# Mutations in a minibinder against a DinB family protein

The target is a DinB family protein. Its binding site is a largely helical surface where hydrophobic side chains lie among polar and charged ones, and it is addressed by a 63-residue helical minibinder.

Target sequence: MNEEKRQLREKIAALLHQTSEDHHVAYKETDGVDPDWSIWYAGHLLEQSFDKLLDAKLLKSDLIYLLVLVDKQQMSEAPGSHWENYYADFFVRRYVK

Starting binder sequence: GSEEIAYDWANFKGYPLELIAEALFRVMPRLRAKGIDPDEFYSSLKPSRELMKELRKALKELQ

Co-folded model of the target and the binder:
């Protein structure tokens, strides 16, 4: 993996980790339970300029779909893998050559 | 809060978010061609009738 892809992968994984921490704070009253987590994650990531990080035109609707998709793919293909790294790899593959 | 939005309607009808998100993704090009913002589904209290019409059709096709 070249240096540019590795750096982007690390930035995405870190942002996903921070998003998970922020989500748990926002949903503290339900002990982090949120059946619609992908809707909340998508909004939060775009507030943190995730679209600019990917250098892509990315609507909230696009990102919700992608988050739902990658979660399903991880559960099917790599259950038990570190989700932040798996998701980061997914976004790198999709948005970087 | 407790809001009457299109997402609540679709979820109430028994469509899981996974299916809703895929259906909306499929109709996004047609919505954009008509000048309809797909994000209305998640953020508007009253998304346009054309958005809802397209989404209902896509949900039927996926079921």
């Amino acid at each position: 993996m070249n240096e540019e892809k590795r750096q982007l992968r690390e930035k995405i994984a870190a942002l996903l980790h921070q998003t998970s921490e922020d989500h748990h704070v926002a949903y503290k009253e339900t002990d982090g339970v949120d059946p619609d987590w992908s809707i909340w994650y998508a909004g939060h990531l775009l507030e943190q300029s995730f679209d600019k990080l990917l250098d892509a035109k990315l609507l909230k609707s696009d990102l919700i779909y992608l988050l739902v998709l990658v979660d399903k793919q991880q559960m099917s293909e790599a259950p038990g893998s570190h989700w932040e790294n798996y998701y980061a790899d997914f976004f790198v593959r999709r948005y970087v050559k | 809060g407790s809001e009457e939005i299109a997402y609540d309607w679709a979820n109430f009808k028994g469509y899981p978010l996974e299916l809703i998100a895929e259906a909306l993704f499929r109709v996004m090009p047609r919505l954009r061609a008509k000048g309809i913002d797909p994000d209305e589904f998640y953020s508007s209290l009253k998304p346009s009738r054309e958005l809802m019409k397209e989404l209902r059709k896509a949900l039927k096709e996926l079921q």

All structures and binding outcomes here are computed, and none is measured.

Initially, binder helix 1 meets target D36 and I39, helix 2 runs across target Y65 and its neighbours, and helix 3 lies against target L59, K60 and S61. Each trial mutates the parent, the best design so far, which is replaced only when a variant outranks it.

## Trial 1: E18F and R32Y

The outcome of E18F with R32Y is a predicted loss of binding. In the parent's helix 2, E18 contacts target V68 and forms a salt bridge with K72, while R32 contacts target L59 and pairs with D62. Neutral aromatics cannot keep either charge pair, a possible cause, although the variant has no reliable pose.

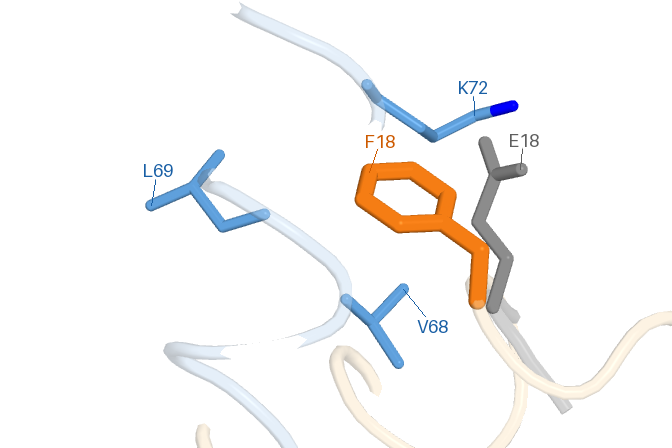
E18F near target V68, L69 and K72, with the old side chain gray, the new one orange and target residues blue. Here and below, any dashes link polar atoms that lie close in one sampled model; only those that persist from model to model count as bonds in the text.

## Trial 2: S43N

S43N is likely an improvement in computed binding. Serine at this helix 3 position makes no lasting target contact, whereas asparagine hydrogen-bonds to target K60, presumably because its amide reaches farther. S43N is carried forward.

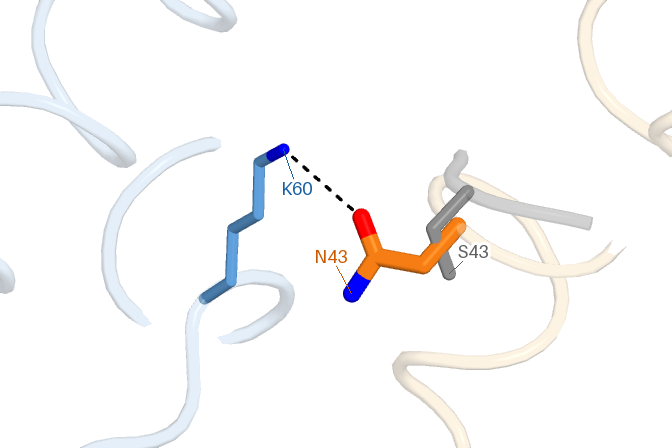
S43N beside target K60.

## Trial 3: F25M and N43K

In the predictions, F25M with N43K appears to compromise binding severely. Parent F25 rests against target Y65, and parent N43 bonds to target K60. The variant cannot be placed confidently, but methionine gives up ring-against-ring packing, and lysine may repel K60.

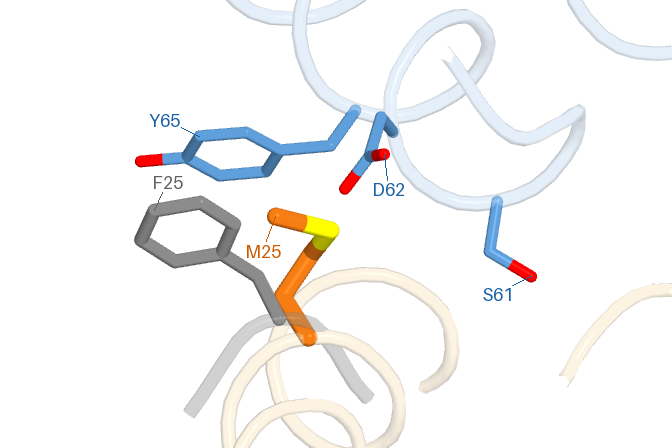
F25M overlaid on the parent's pose, with target S61, D62 and Y65.

## Trial 4: R32K and Y42I

R32K with Y42I is predicted to make a much looser binder than the parent. Binder Y42 spans target I39, S61 and I64, a reach isoleucine probably lacks. Lysine keeps the charge of binder R32 but loses the guanidinium that pairs with target D62. Either could matter, and the new contacts are unresolved.

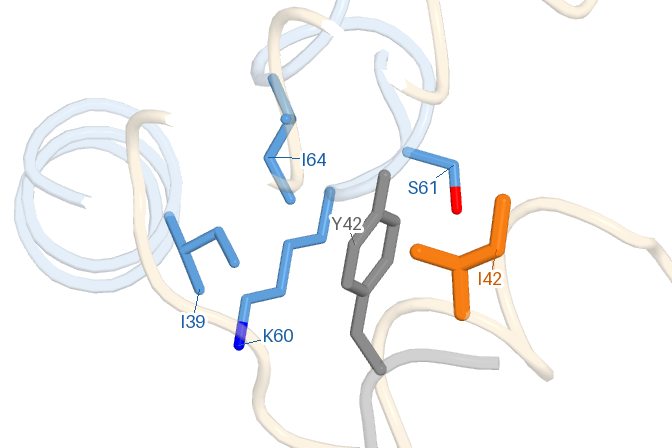
Y42I overlaid on the parent's pose, with target I39, K60, S61 and I64.

## Trial 5: E22V and R32E

Computed against the parent, E22V with R32E is strongly negative for binding. Binder E22 lies against target Y65, and valine is shorter and less suited to a helix. Glutamate replacing binder R32 would face the like charge of target D62. Without a dependable pose, both explanations are inferences.

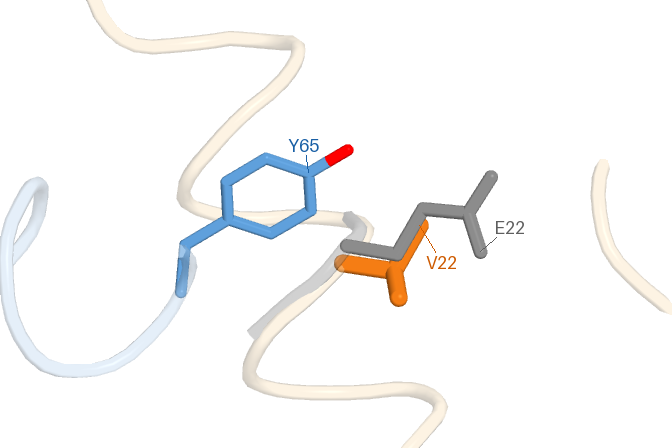
E22V overlaid on the parent's pose, with target Y65.

## Trial 6: L17Y and A21L

With L17Y and A21L, the binder is expected to bind far less readily. In helix 2, L17 touches target I39 and A21 sits against target Y65. Both replacements add bulk, which may crowd a close fit, and no convincing complex emerges.

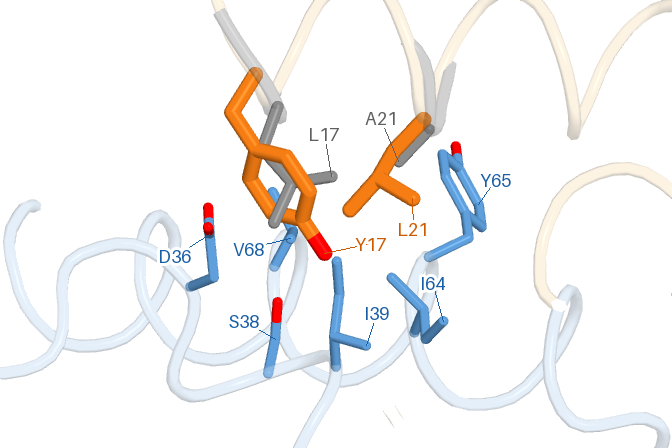
L17Y and A21L overlaid on the parent's pose, near target I39, I64, Y65 and V68.

## Trial 7: F25K and D39E

The outcome of F25K with D39E is a large predicted loss of binding. Parent D39 hydrogen-bonds to the backbone of target K60 and S61 and to the S61 side chain, a geometry that one extra methylene could upset. Lysine also removes the binder ring beside target Y65. The variant's placement is uncertain.

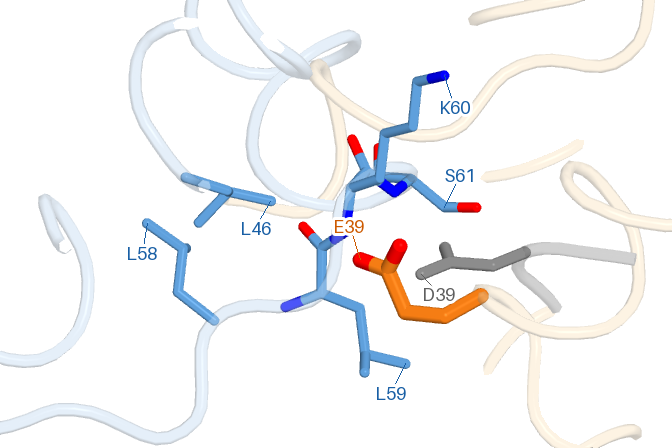
D39E overlaid on the parent's pose, near target L59, K60 and S61.

## Trial 8: A21I and L24Y

A21I with L24Y is likely a major setback for modelled binding. Binder A21 meets target Y65, while binder L24 only grazes target S61. No trustworthy pose results, but the larger side chains may hold helix 2 away from the surface.

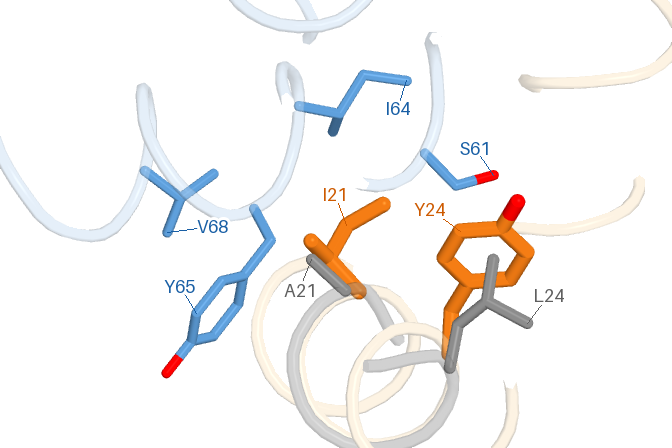
A21I and L24Y overlaid on the parent's pose, with target S61, I64, Y65 and V68.

## Trial 9: Y7I and F25S

By computation, Y7I with F25S appears to weaken binding greatly. Binder Y7 lies against target D36 and I39 and hydrogen-bonds to D36, a bond the isoleucine side chain cannot make. Serine offers target Y65 little of the surface that phenylalanine does. Both losses are plausible causes, though the new interface is undefined.

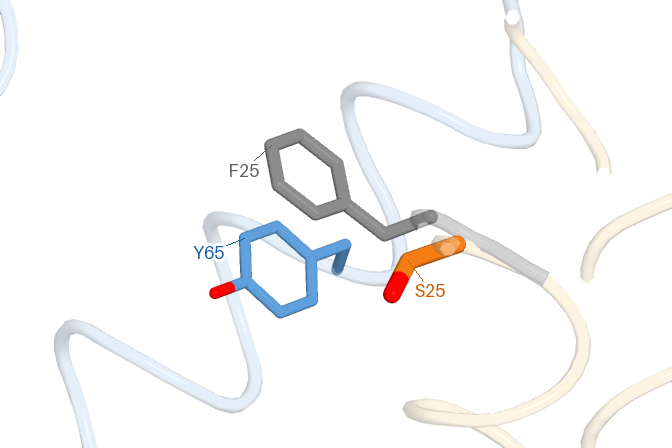
F25S overlaid on the parent's pose, with target Y65.

## Trial 10: E22W and M28S

E22W with M28S gives a binder predicted to be far looser than the parent. Binder E22 contacts target Y65, and binder M28 contacts target S61 and D62. Tryptophan may be too bulky and serine shortens the reach, but the uncertain pose leaves their roles unsettled.

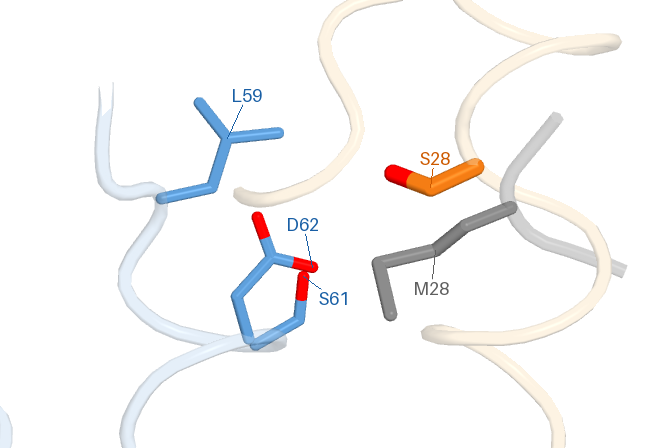
M28S with target L59, S61 and D62.

## Trial 11: M28S and L45P

Computed against the parent, M28S with L45P is strongly positive for binding. Binder S28 only brushes target L59 and D62, and loop position 45 has no steady contact as leucine or proline. Elsewhere, binder L24 settles against target S61 and binder F25 gains target D62, while binder P38 and D39 lose their backbone hydrogen bonds to target S61.

The smaller serine may let helix 2 reseat, and proline may stiffen the loop, but neither is tested alone. Because M28S also occurs in trial 10, the accompanying mutation evidently matters. Both mutations are carried forward.

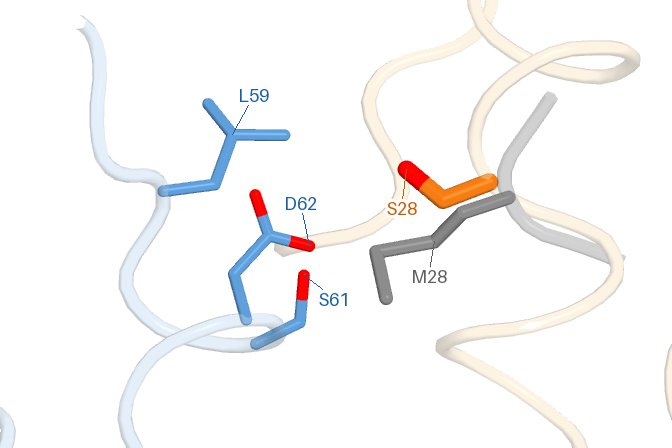
M28S beside target L59, S61 and D62.

## Trial 12: P38S

With P38S, the binder is expected to bind less readily. This helix 3 position trades packing against target L59 for a hydrogen bond to target S61. Binder E3 gains a salt bridge with target K60, but binder N43 loses its bond to that lysine, and binder L24 leaves target S61. The new polar contacts apparently do not repay these losses.

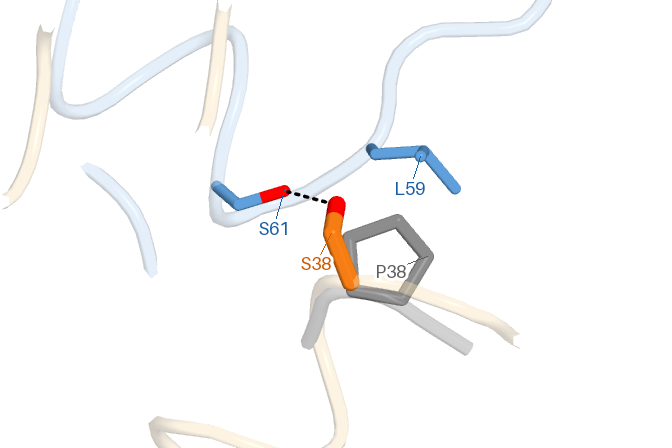
P38S with target L59 and S61.

## Trial 13: E4G and F25Q

The outcome of E4G with F25Q is no real change in predicted binding. Glycine removes a salt bridge between the current parent's loop residue E4 and target K60. Glutamine retains contact with target Y65 and replaces packing against D62 with a hydrogen bond. The effects may be small or may cancel, and the parent stays.

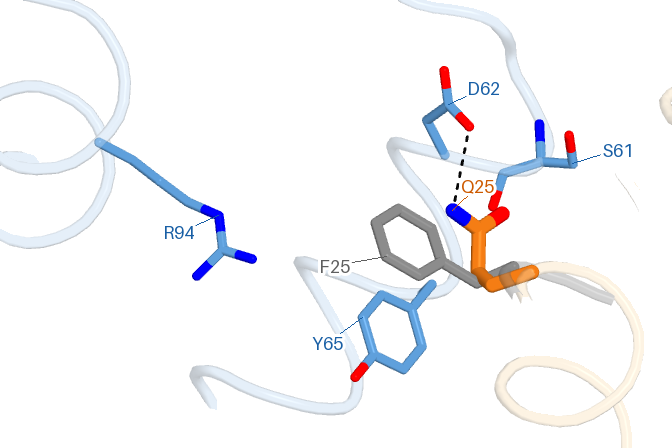
F25Q with target S61, D62, Y65 and R94.

## Trial 14: E4I and W9Y

E4I with W9Y is likely an improvement in modelled binding. Parent E4 pairs with target K60, and parent W9, in helix 1, touches target I39. Neither replacement contacts the target consistently, so the contacts do not explain the gain. Both mutations are carried forward.

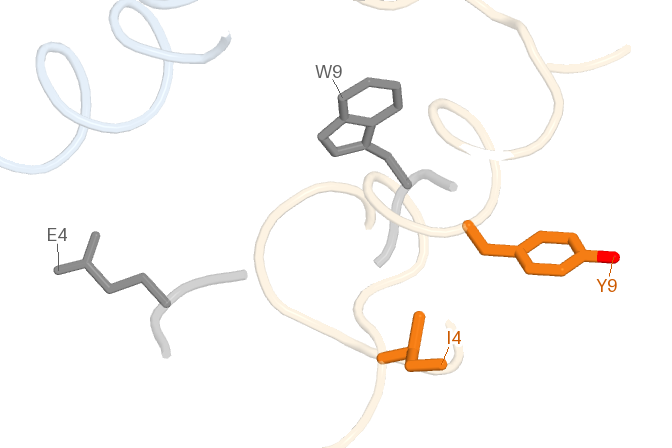
W9Y and E4I, with the old binder overlaid on the new pose and no target residue close enough to draw.

## Trial 15: L17Y and P38Y

In the predictions, L17Y with P38Y appears to compromise binding badly. Binder L17 and P38 make compact nonpolar contacts with target I39 and L59, respectively. Tyrosine may be too large at either site, though no reliable pose shows this.

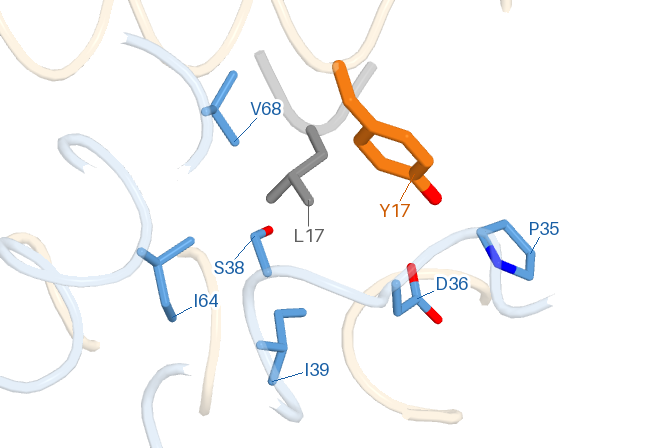
L17Y near target D36, S38, I39, I64 and V68.

## Trial 16: A21L and L24S

A21L with L24S is predicted to make the binder much looser than the parent. Leucine may crowd target Y65 where alanine fits, and serine probably forfeits the packing of binder L24 against target S61. The variant's own contacts cannot be assigned.

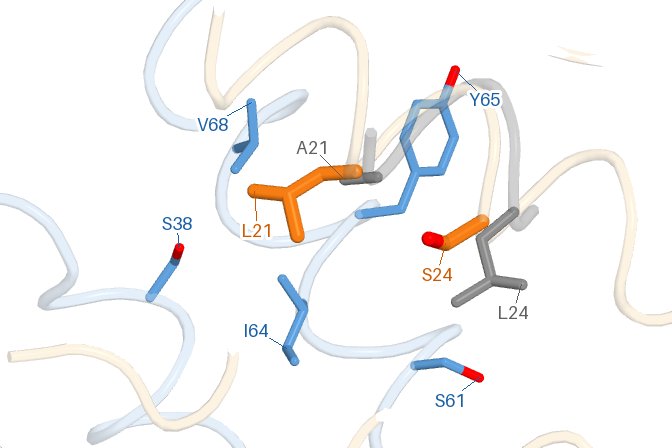
A21L and L24S overlaid on the parent's pose, near target S61, I64, Y65 and V68.

## The design with E4I, W9Y, M28S, S43N and L45P

The best design comes from trial 14 and ranks far above the start, with a confidently predicted interface.

Final binder sequence: GSEIIAYDYANFKGYPLELIAEALFRVSPRLRAKGIDPDEFYNSPKPSRELMKELRKALKELQ

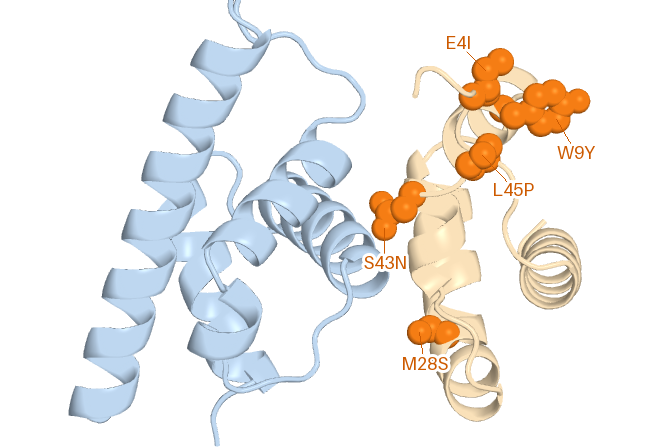
The final complex, with the target pale blue, the binder pale orange and side chains that differ from the start as orange spheres.

The predictions favor a binder that covers target I39 with Y7, L17 and Y42, with Y7 also hydrogen-bonding to target D36. Around target Y65, they favor a small residue at binder position 21 and longer side chains at 22 and 25, where glutamine can replace F25, at least alongside E4G. Binder L24 supplies packing against target S61, and binder P38 against target L59. Short polar side chains, binder D39 and N43, suit the hydrogen-bonding groups of target K60 and S61. Binder E18 and R32 contact target V68 and L59 without their initial salt bridges, so their reach may matter as much as their charge.

The predictions disfavor serine at binder position 38 and, on the evidence of paired mutations only, added bulk at 17 or 21, isoleucine in place of Y7 or Y42, a longer acid at 39, lysine at 43, and the tested replacements of E22 and R32.